# Tuning a helical minibinder against a bacterial HPt domain protein

The binder covers a mixed surface on its target, an HPt domain-containing protein from Gammaproteobacteria. Leucines and an isoleucine offer a hydrophobic patch, bordered by charged residues and by loops with backbone groups available for hydrogen bonding.

Target sequence: MSDSTIVGDDEVPKWDIALEGLAKEAHRMKGGALNIDDFHRLALDNKIRFDDIMVTMFELCIHGEWQYIKDSTPVKITRETLDQLYVNARLQEKDLRGFTGEWRPVLRDSVATA

Starting binder, 74 residues: SLPPEEIRRLARVFKKLGEEYGFREALRRLRKAGYSERDVARAILEADLSEIQKAVALSFAYLAYRIEAAEEAQ

Computed backbone of the complex, before any changes:
């Protein structure tokens, strides 16, 4: 990860940390993978738009931080998948009807191992 | 770097854009309008938003200014 060559490290945090933190806490509290209804609850509870949450979850899958599972099978989420869903700055619920599976974090230590 | 009064105005603009379009699109619009990443981050921190909302907004600022801008330049 070559973050120090492109970014001002002292001013702006890494883009996915905040929503990933909320999603990980929700995953921990539920005791299992999260579905669309769980993300709607997150949006309501935190006053964050649902489409901002969902675009972040798709990005986390694209980057390998989370994975989407349907019928017990990991399903690859690609950039093209997101581009087809996020049209005119909106991600509509009807476009998510086929995403009946669940999201879970990939087991990775995001805390420094010090 | 914008003076404090302009940062407060930008914070109000950002909050309204975020309500209308969501944070991702709001930050894309601010970047394309020419606001610097630093001033936008300052505006987010000044905005009348919860701490969680600010953290999420800063995440989308990073996405807009570091990732999406670099991809467009490619």
């Amino acid at each position: 990860m070559s973050d120090s060559t492109i970014v001002g490290d002292d001013e702006v945090p890494k883009w996915d940390i905040a929503l990933e933190g909320l999603a990980k806490e929700a995953h921990r509290m539920k005791g299992g993978a999260l579905n669309i209804d769980d993300f709607h609850r997150l949006a309501l509870d935190n006053k964050i738009r649902f489409d901002d949450i969902m675009v972040t979850m798709f990005e986390l899958c694209i980057h390998g931080e989370w994975q989407y599972i349907k019928d017990s099978t990991p399903v690859k989420i690609t950039r093209e998948t997101l581009d087809q869903l996020y049209v005119n700055a909106r991600l509509q619920e009807k476009d998510l009807r086929g995403f009946t599976g669940e999201w879970r974090p990939v087991l990775r230590d995001s805390v420094a191992t010090a | 770097s914008l003076p404090p009064e302009e940062i407060r105005r930008l914070a109000r603009v950002f909050k309204k854009l975020g309500e209308e379009y969501g944070f991702r699109e709001a930050l894309r619009r601010l970047r394309k309008a020419g606001y610097s990443e630093r001033d936008v981050a300052r505006a987010i921190l000044e905005a009348d938003l919860s701490e969680i909302q600010k953290a999420v907004a800063l995440s989308f600022a990073y996405l807009a200014y570091r990732i999406e801008a670099a991809e467009e330049a490619q």

The binder's helix 4 runs across this surface. Its I52, V56 and F60 meet the patch formed by target L19, L22 and I48, while S59, Y62, L63 and I67 gather around target W15. Binder helix 2 reaches target D52, V55, Y86 and A89.

All structures and binding outcomes here come from computation, not measurement. Each mutant is made from and compared with the parent, the best design so far. Mutations are always in the binder.

## 1. Y21A and F23P

The Y21A, F23P mutant ranks far lower than the parent. Y21, in helix 1, only grazes target R49 and A89, while F23, in helix 2, makes a backbone hydrogen bond to target D52. The mutant cannot be placed reliably. Proline lacks an amide hydrogen and may break that bond, though losing the aromatic rings could also matter.

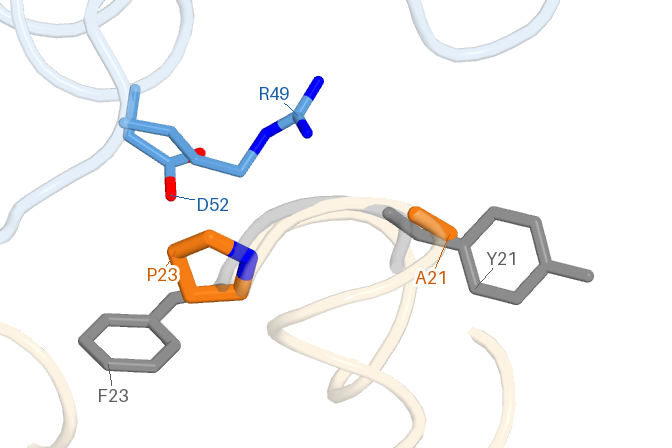
F23P and Y21A overlaid on the parent's pose near target R49 and D52, with old side chains gray, new ones orange and target residues blue. Throughout, dashed lines are the polar contacts of just the one model drawn; the discussion ignores those that don't recur across predictions.

## 2. R24K and L63W

Together, R24K and L63W are predicted to destabilize the complex. In helix 2, lysine keeps arginine's backbone hydrogen bond to target D52 and its contact with target V55, but loses target Y86. In helix 4, tryptophan meets target W15 as leucine does, yet binder F60 loses target L19. Reduced packing may outweigh any relief from removing R24's like-charge approach to target R79.

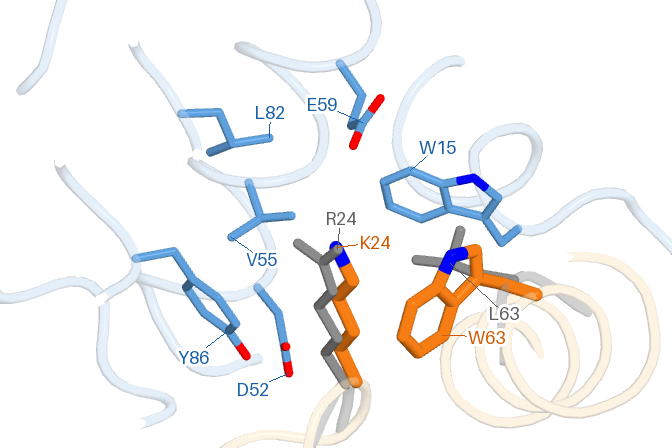
R24K and L63W with target W15, D52, V55 and Y86.

## 3. I52V and Y65M

With I52V and Y65M, both in helix 4, the design ranks higher. Valine keeps isoleucine's contacts with target L22 and N46, and neither residue at 65 consistently touches the target. Elsewhere, binder S59 gains hydrogen bonds to target D16 and the backbone of target I17, and the binder's F60 backbone bonds to D16 too, while binder I67 loses target W15. The new bonds may explain the gain, but neither mutation can be credited alone. This mutant becomes the parent.

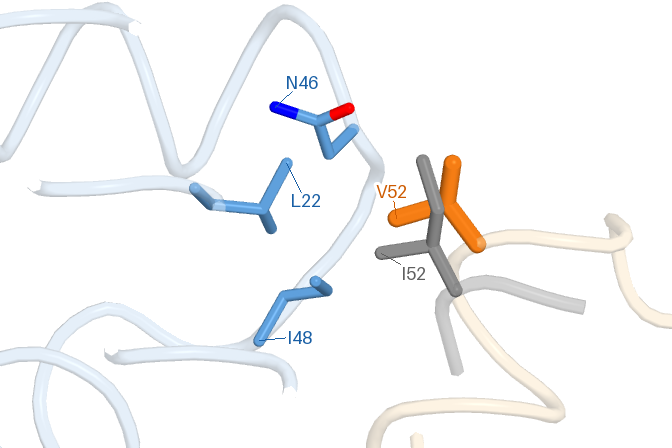
I52V beside target L22, N46 and I48.

## 4. V56M and L63V

The mutant carrying V56M and L63V is expected to be a much weaker binder. In the parent's helix 4, V56 nestles against target A18, L19 and I48, and L63 rests on target K14 and W15. No dependable bound arrangement emerges for the mutant. Methionine may be too long for the first site, and valine too short for the second.

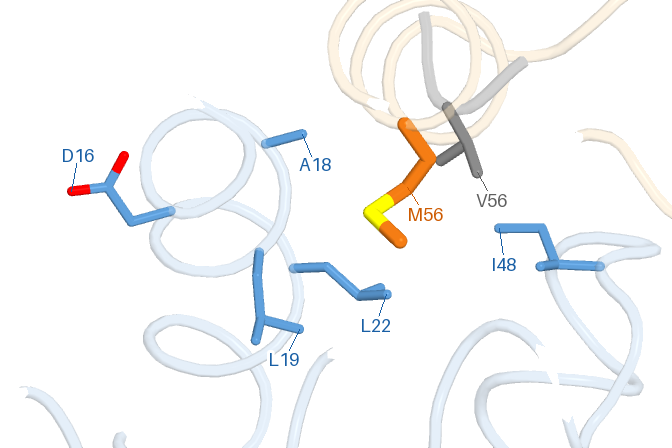
V56M among target A18, L19, L22 and I48.

## 5. V56I and S59A

Combining V56I with S59A is predicted to be very harmful. Isoleucine adds a carbon where valine already meets target A18, L19 and I48. Alanine removes the hydroxyl of S59, which hydrogen-bonds to target D16 and the target I17 backbone. The mutant's placement is uncertain, so crowding and lost polar anchoring both remain possible causes.

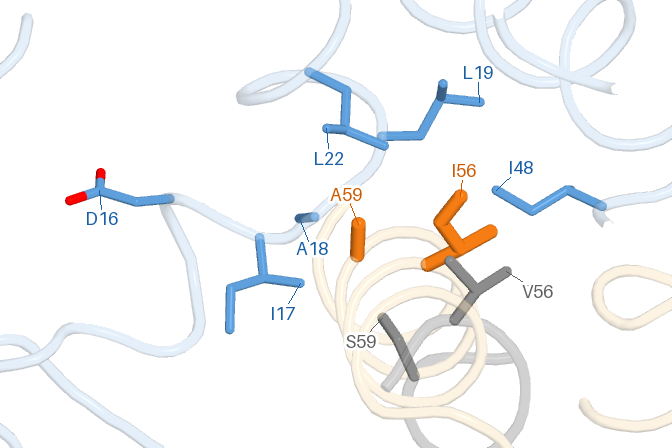
V56I and S59A with target D16, I17, A18, L19 and I48.

## 6. V56R and L63A

V56R with L63A ranks far worse, and the modelled binder finds no convincing position. Arginine brings a long, charged side chain to valine's hydrophobic site, where burial is probably costly. Alanine removes most of the surface that L63 lays against target K14 and W15.

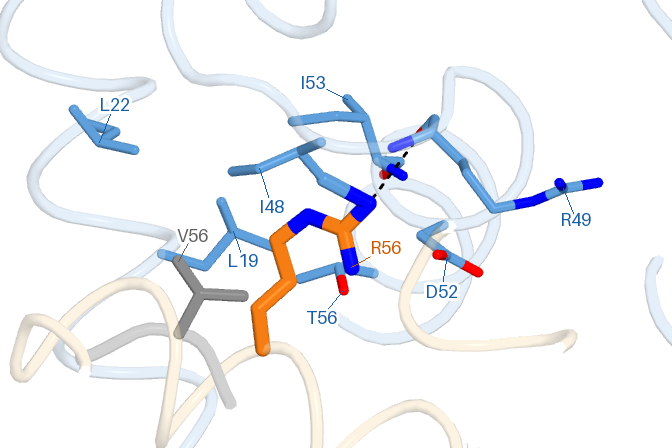
V56R with target L19, L22, I48, R49 and D52.

## 7. Y21F and F23E

Y21F and F23E are predicted to destabilize the complex greatly. The parent's Y21 brushes target R49 and D51, and its F23 backbone bonds to target D52; the mutant's contacts cannot be assigned with confidence. Y21F removes only a hydroxyl, whereas F23E trades a ring for a negative charge that might repel D52 or loosen the binder's own packing. Their effects are not separated here.

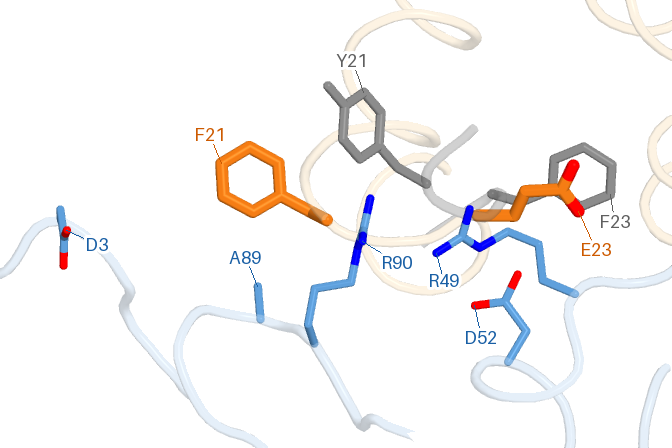
F23E and Y21F with target R49, D52, A89 and R90.

## 8. E19G and L63G

Introducing E19G and L63G gives a mutant that ranks far lower, without a trustworthy binding geometry. In the parent, E19 in helix 1 makes a backbone hydrogen bond to target R49, and L63 covers target K14 and W15. Glycine offers no side chain for packing, and its flexibility could weaken both helices.

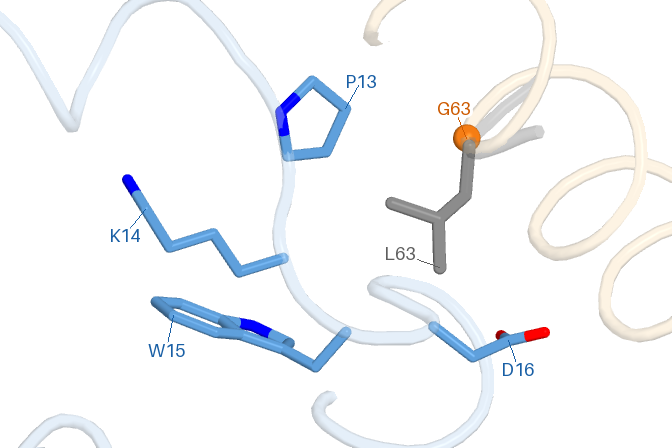
L63G overlaid on the parent's pose beside target P13, K14, W15 and D16.

## 9. G18A and L63Q

A much weaker binder is expected from G18A plus L63Q. Position 18, in helix 1, loses its faint contact with target R49. Glutamine at 63 still touches target W15 and replaces leucine's packing on target K14 with a hydrogen bond to its backbone. However, hydrogen bonds disappear between binder R24 and target Y86, and between binder S59 and the target I17 backbone. The new bond apparently does not repay these losses.

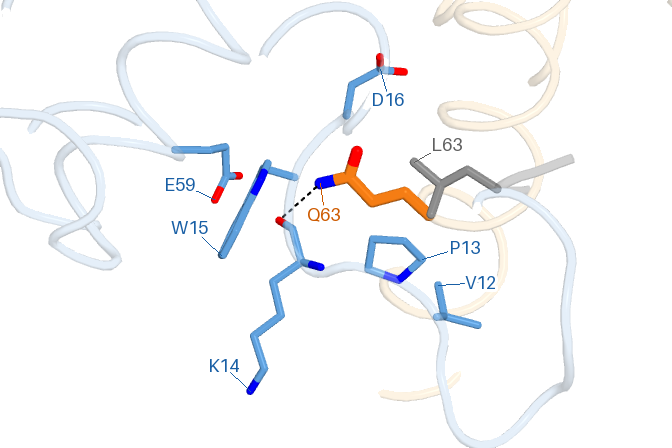
L63Q with target P13, K14, W15 and D16.

## 10. K16E and V52I

The pairing of K16E and V52I is predicted to be harmless, ranking about level with the parent. Position 16, in helix 1, has no persistent target contact with either charge. Isoleucine at 52 touches target L22 and N46 just as valine does, suggesting room for either. The parent is kept.

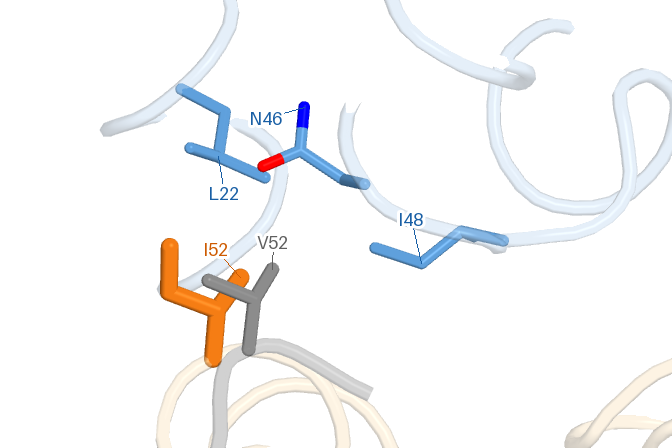
V52I next to target L22, N46 and I48.

## 11. E19S and L63S

The E19S, L63S mutant ranks far worse. Position 19 loses its backbone hydrogen bond to target R49 and now merely skims that residue. At 63, leucine's packing against target K14 and W15 gives way to glancing contact with target V12 and W15. Serine is probably too small and polar to cover this loop, although either mutation could contribute.

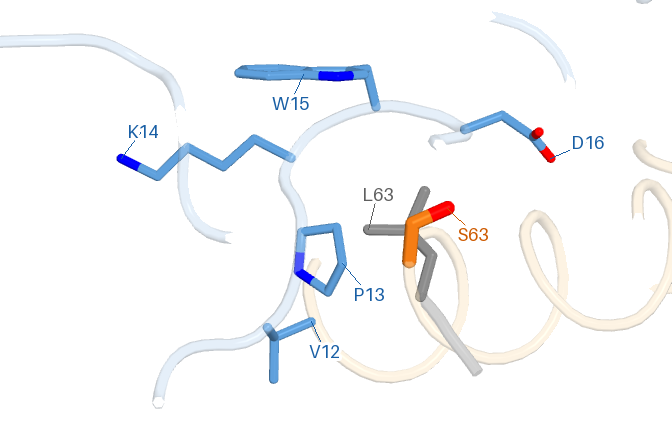
L63S with target V12, K14, W15 and D16.

## 12. L27A and V52I

L27A and V52I together are predicted to stabilize the complex. Position 27, in helix 2, has no lasting target contact before or after, and position 52 keeps target L22 and N46, so the contacts do not explain the gain. V52I brings no improvement alongside K16E, which hints at a role for L27A within the binder, but L27A is not tested alone. This mutant becomes the parent.

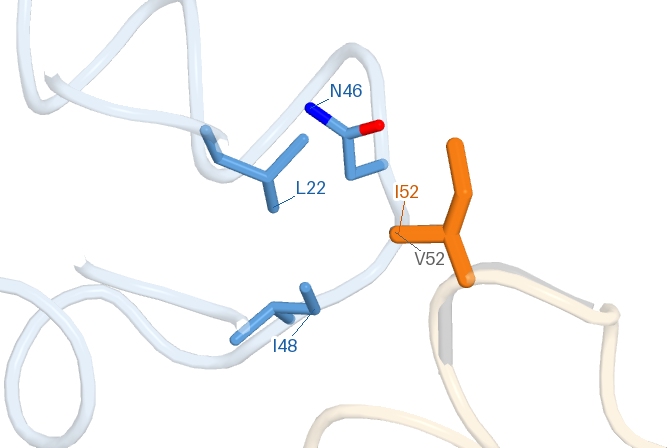
V52I against target L22, N46 and I48.

## 13. Q53N and V56I

Against the new parent, Q53N with V56I ranks far lower. Q53, in helix 4, hydrogen-bonds to the backbone of target K47, and the shorter asparagine may not reach it. Isoleucine at 56 may again crowd target A18, L19 and I48. With no reliable model of the bound mutant, both explanations are tentative.

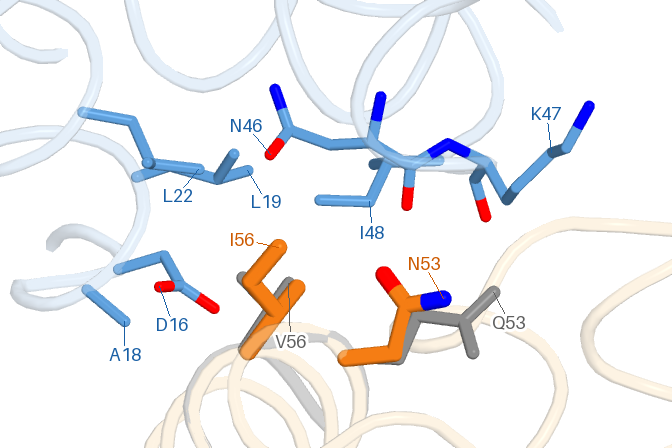
V56I and Q53N overlaid on the parent's pose near target A18, L19, K47 and I48.

## 14. G22A and Y62V

G22A combined with Y62V is predicted to be very harmful, leaving the binding mode unresolved. The parent's contacts say little: G22 lightly touches target R49 and D52, and Y62, in helix 4, grazes target V12. G22 lies in the loop between helices 1 and 2, which may need backbone angles that alanine adopts poorly.

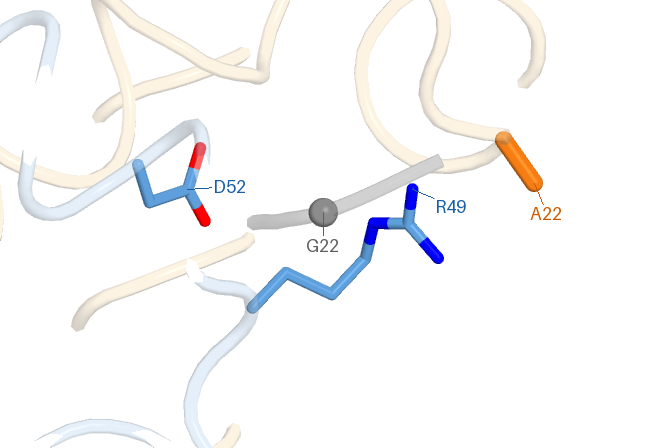
G22A overlaid on the parent's pose near target R49 and D52.

## 15. E20T and V56R

With E20T and V56R, the design is expected to be a far weaker binder, and it has no well-defined position on the target. E20 makes a backbone hydrogen bond to target R90, which threonine, a poorer helix former, could disturb by distorting helix 1. Arginine again puts bulk and charge where valine meets target A18, L19 and I48.

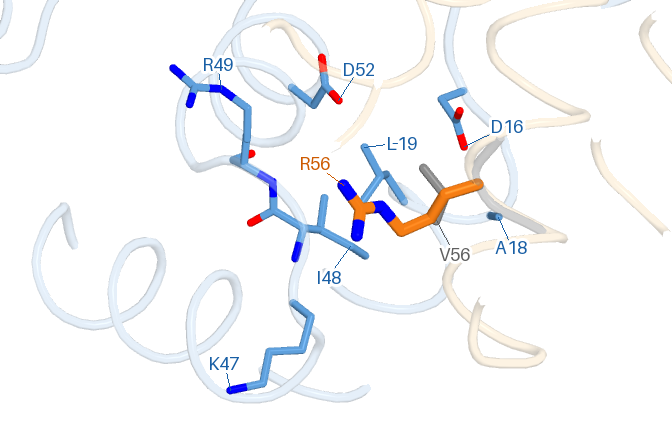
V56R overlaid on the parent's pose near target A18, L19, I48 and D52.

## 16. V56T and L63A

V56T and L63A are predicted to destabilize the complex severely, and no credible bound structure results. Threonine is nearly valine's shape but presents a hydroxyl to the hydrophobic patch. Alanine probably cannot span target K14, W15 and D16 as the parent's L63 does. Because both change together, the cost of polarity at 56 remains unknown.

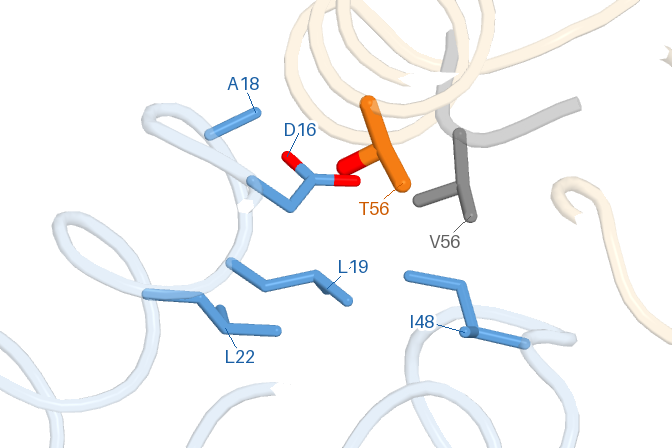
V56T among target A18, L19, L22 and I48.

## 17. Y62V and L63F

The Y62V, L63F mutant ranks worse. Position 62 gives up its marginal contact with target V12. Phenylalanine at 63 lies against target P13 and K14, whereas leucine covers target K14, W15 and D16. The ring preserves hydrophobic bulk but may fit this loop less well.

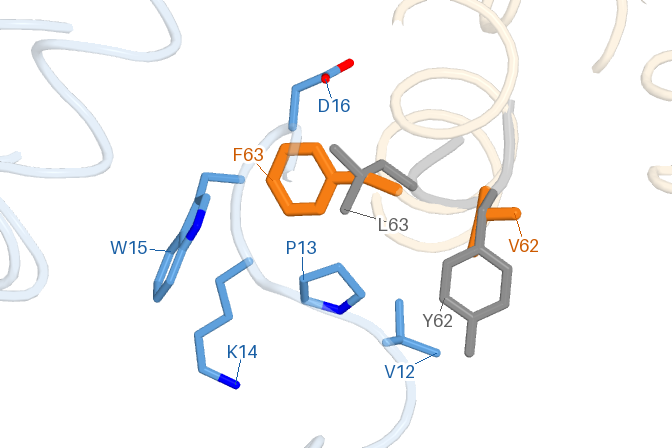
L63F and Y62V with target V12, P13, K14, W15 and D16.

## 18. E25Q and L63P

E25Q plus L63P ranks far lower. In helix 2, glutamine keeps target A89 and adds target Y86, but position 63 loses its hold on the target's K14–D16 loop. The binder shifts: its R24 gains a backbone hydrogen bond to target D52 and a salt bridge to target E59, but leaves target Y86. Binder I52 and V56 lose target L22 and A18, respectively. Proline plausibly distorts helix 4, at a cost the new contacts cannot offset.

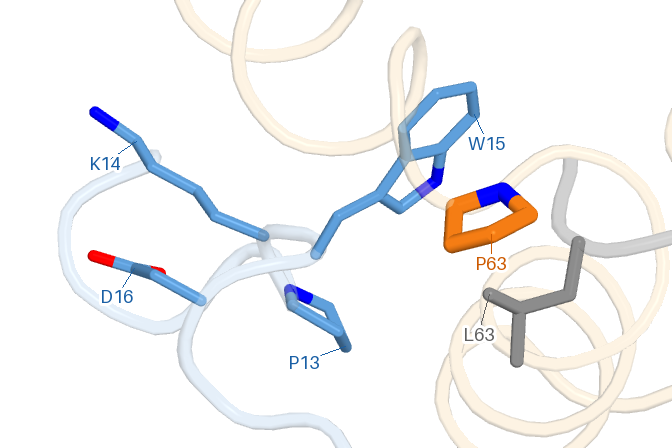
L63P beside target P13, K14, W15 and D16.

## The final design

Mutant 12 is the best overall and ranks far higher than the start. It carries L27A and Y65M, with position 52 back at isoleucine.

Final sequence: SLPPEEIRRLARVFKKLGEEYGFREAARRLRKAGYSERDVARAILEADLSEIQKAVALSFAYLAMRIEAAEEAQ

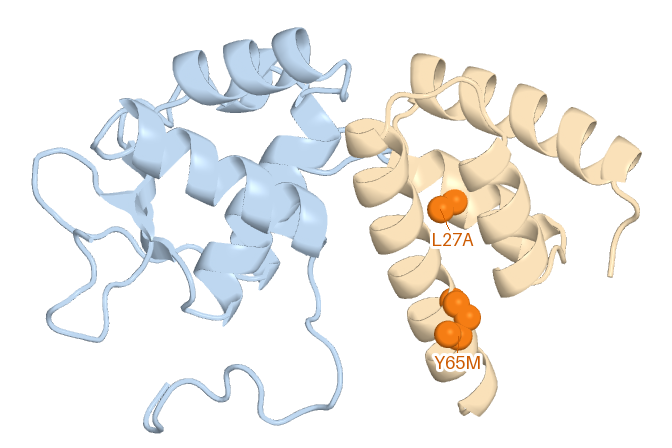
The final complex, with the target pale blue, the binder pale orange and side chains that differ from the start as orange spheres.

## What this target wants from a binder

The predictions favor a helix bearing well-fitted hydrophobic side chains: isoleucine or valine at 52 against target L22 and N46, valine at 56 against target A18, L19 and I48, phenylalanine at 60 over target L19, and leucine at 63 along target K14–D16. Every mutant altering 56 or 63 ranks lower, though each carries another mutation too.

Hydrogen bonds surround this core. The favored design keeps glutamine at 53 and serine at 59 for the backbones of target K47 and I17, and arginine at 24 for target Y86. The binder's backbone at 20, 23 and 60 engages target R90, D52 and D16, respectively.

The predictions argue against extra bulk or polarity at 56, against small, polar, aromatic or helix-breaking residues at 63, and against disturbing the turn around binder G22 and F23. Both retained mutations lack steady target contact, which suggests preserving the interface residues and seeking gains in the positions that support them.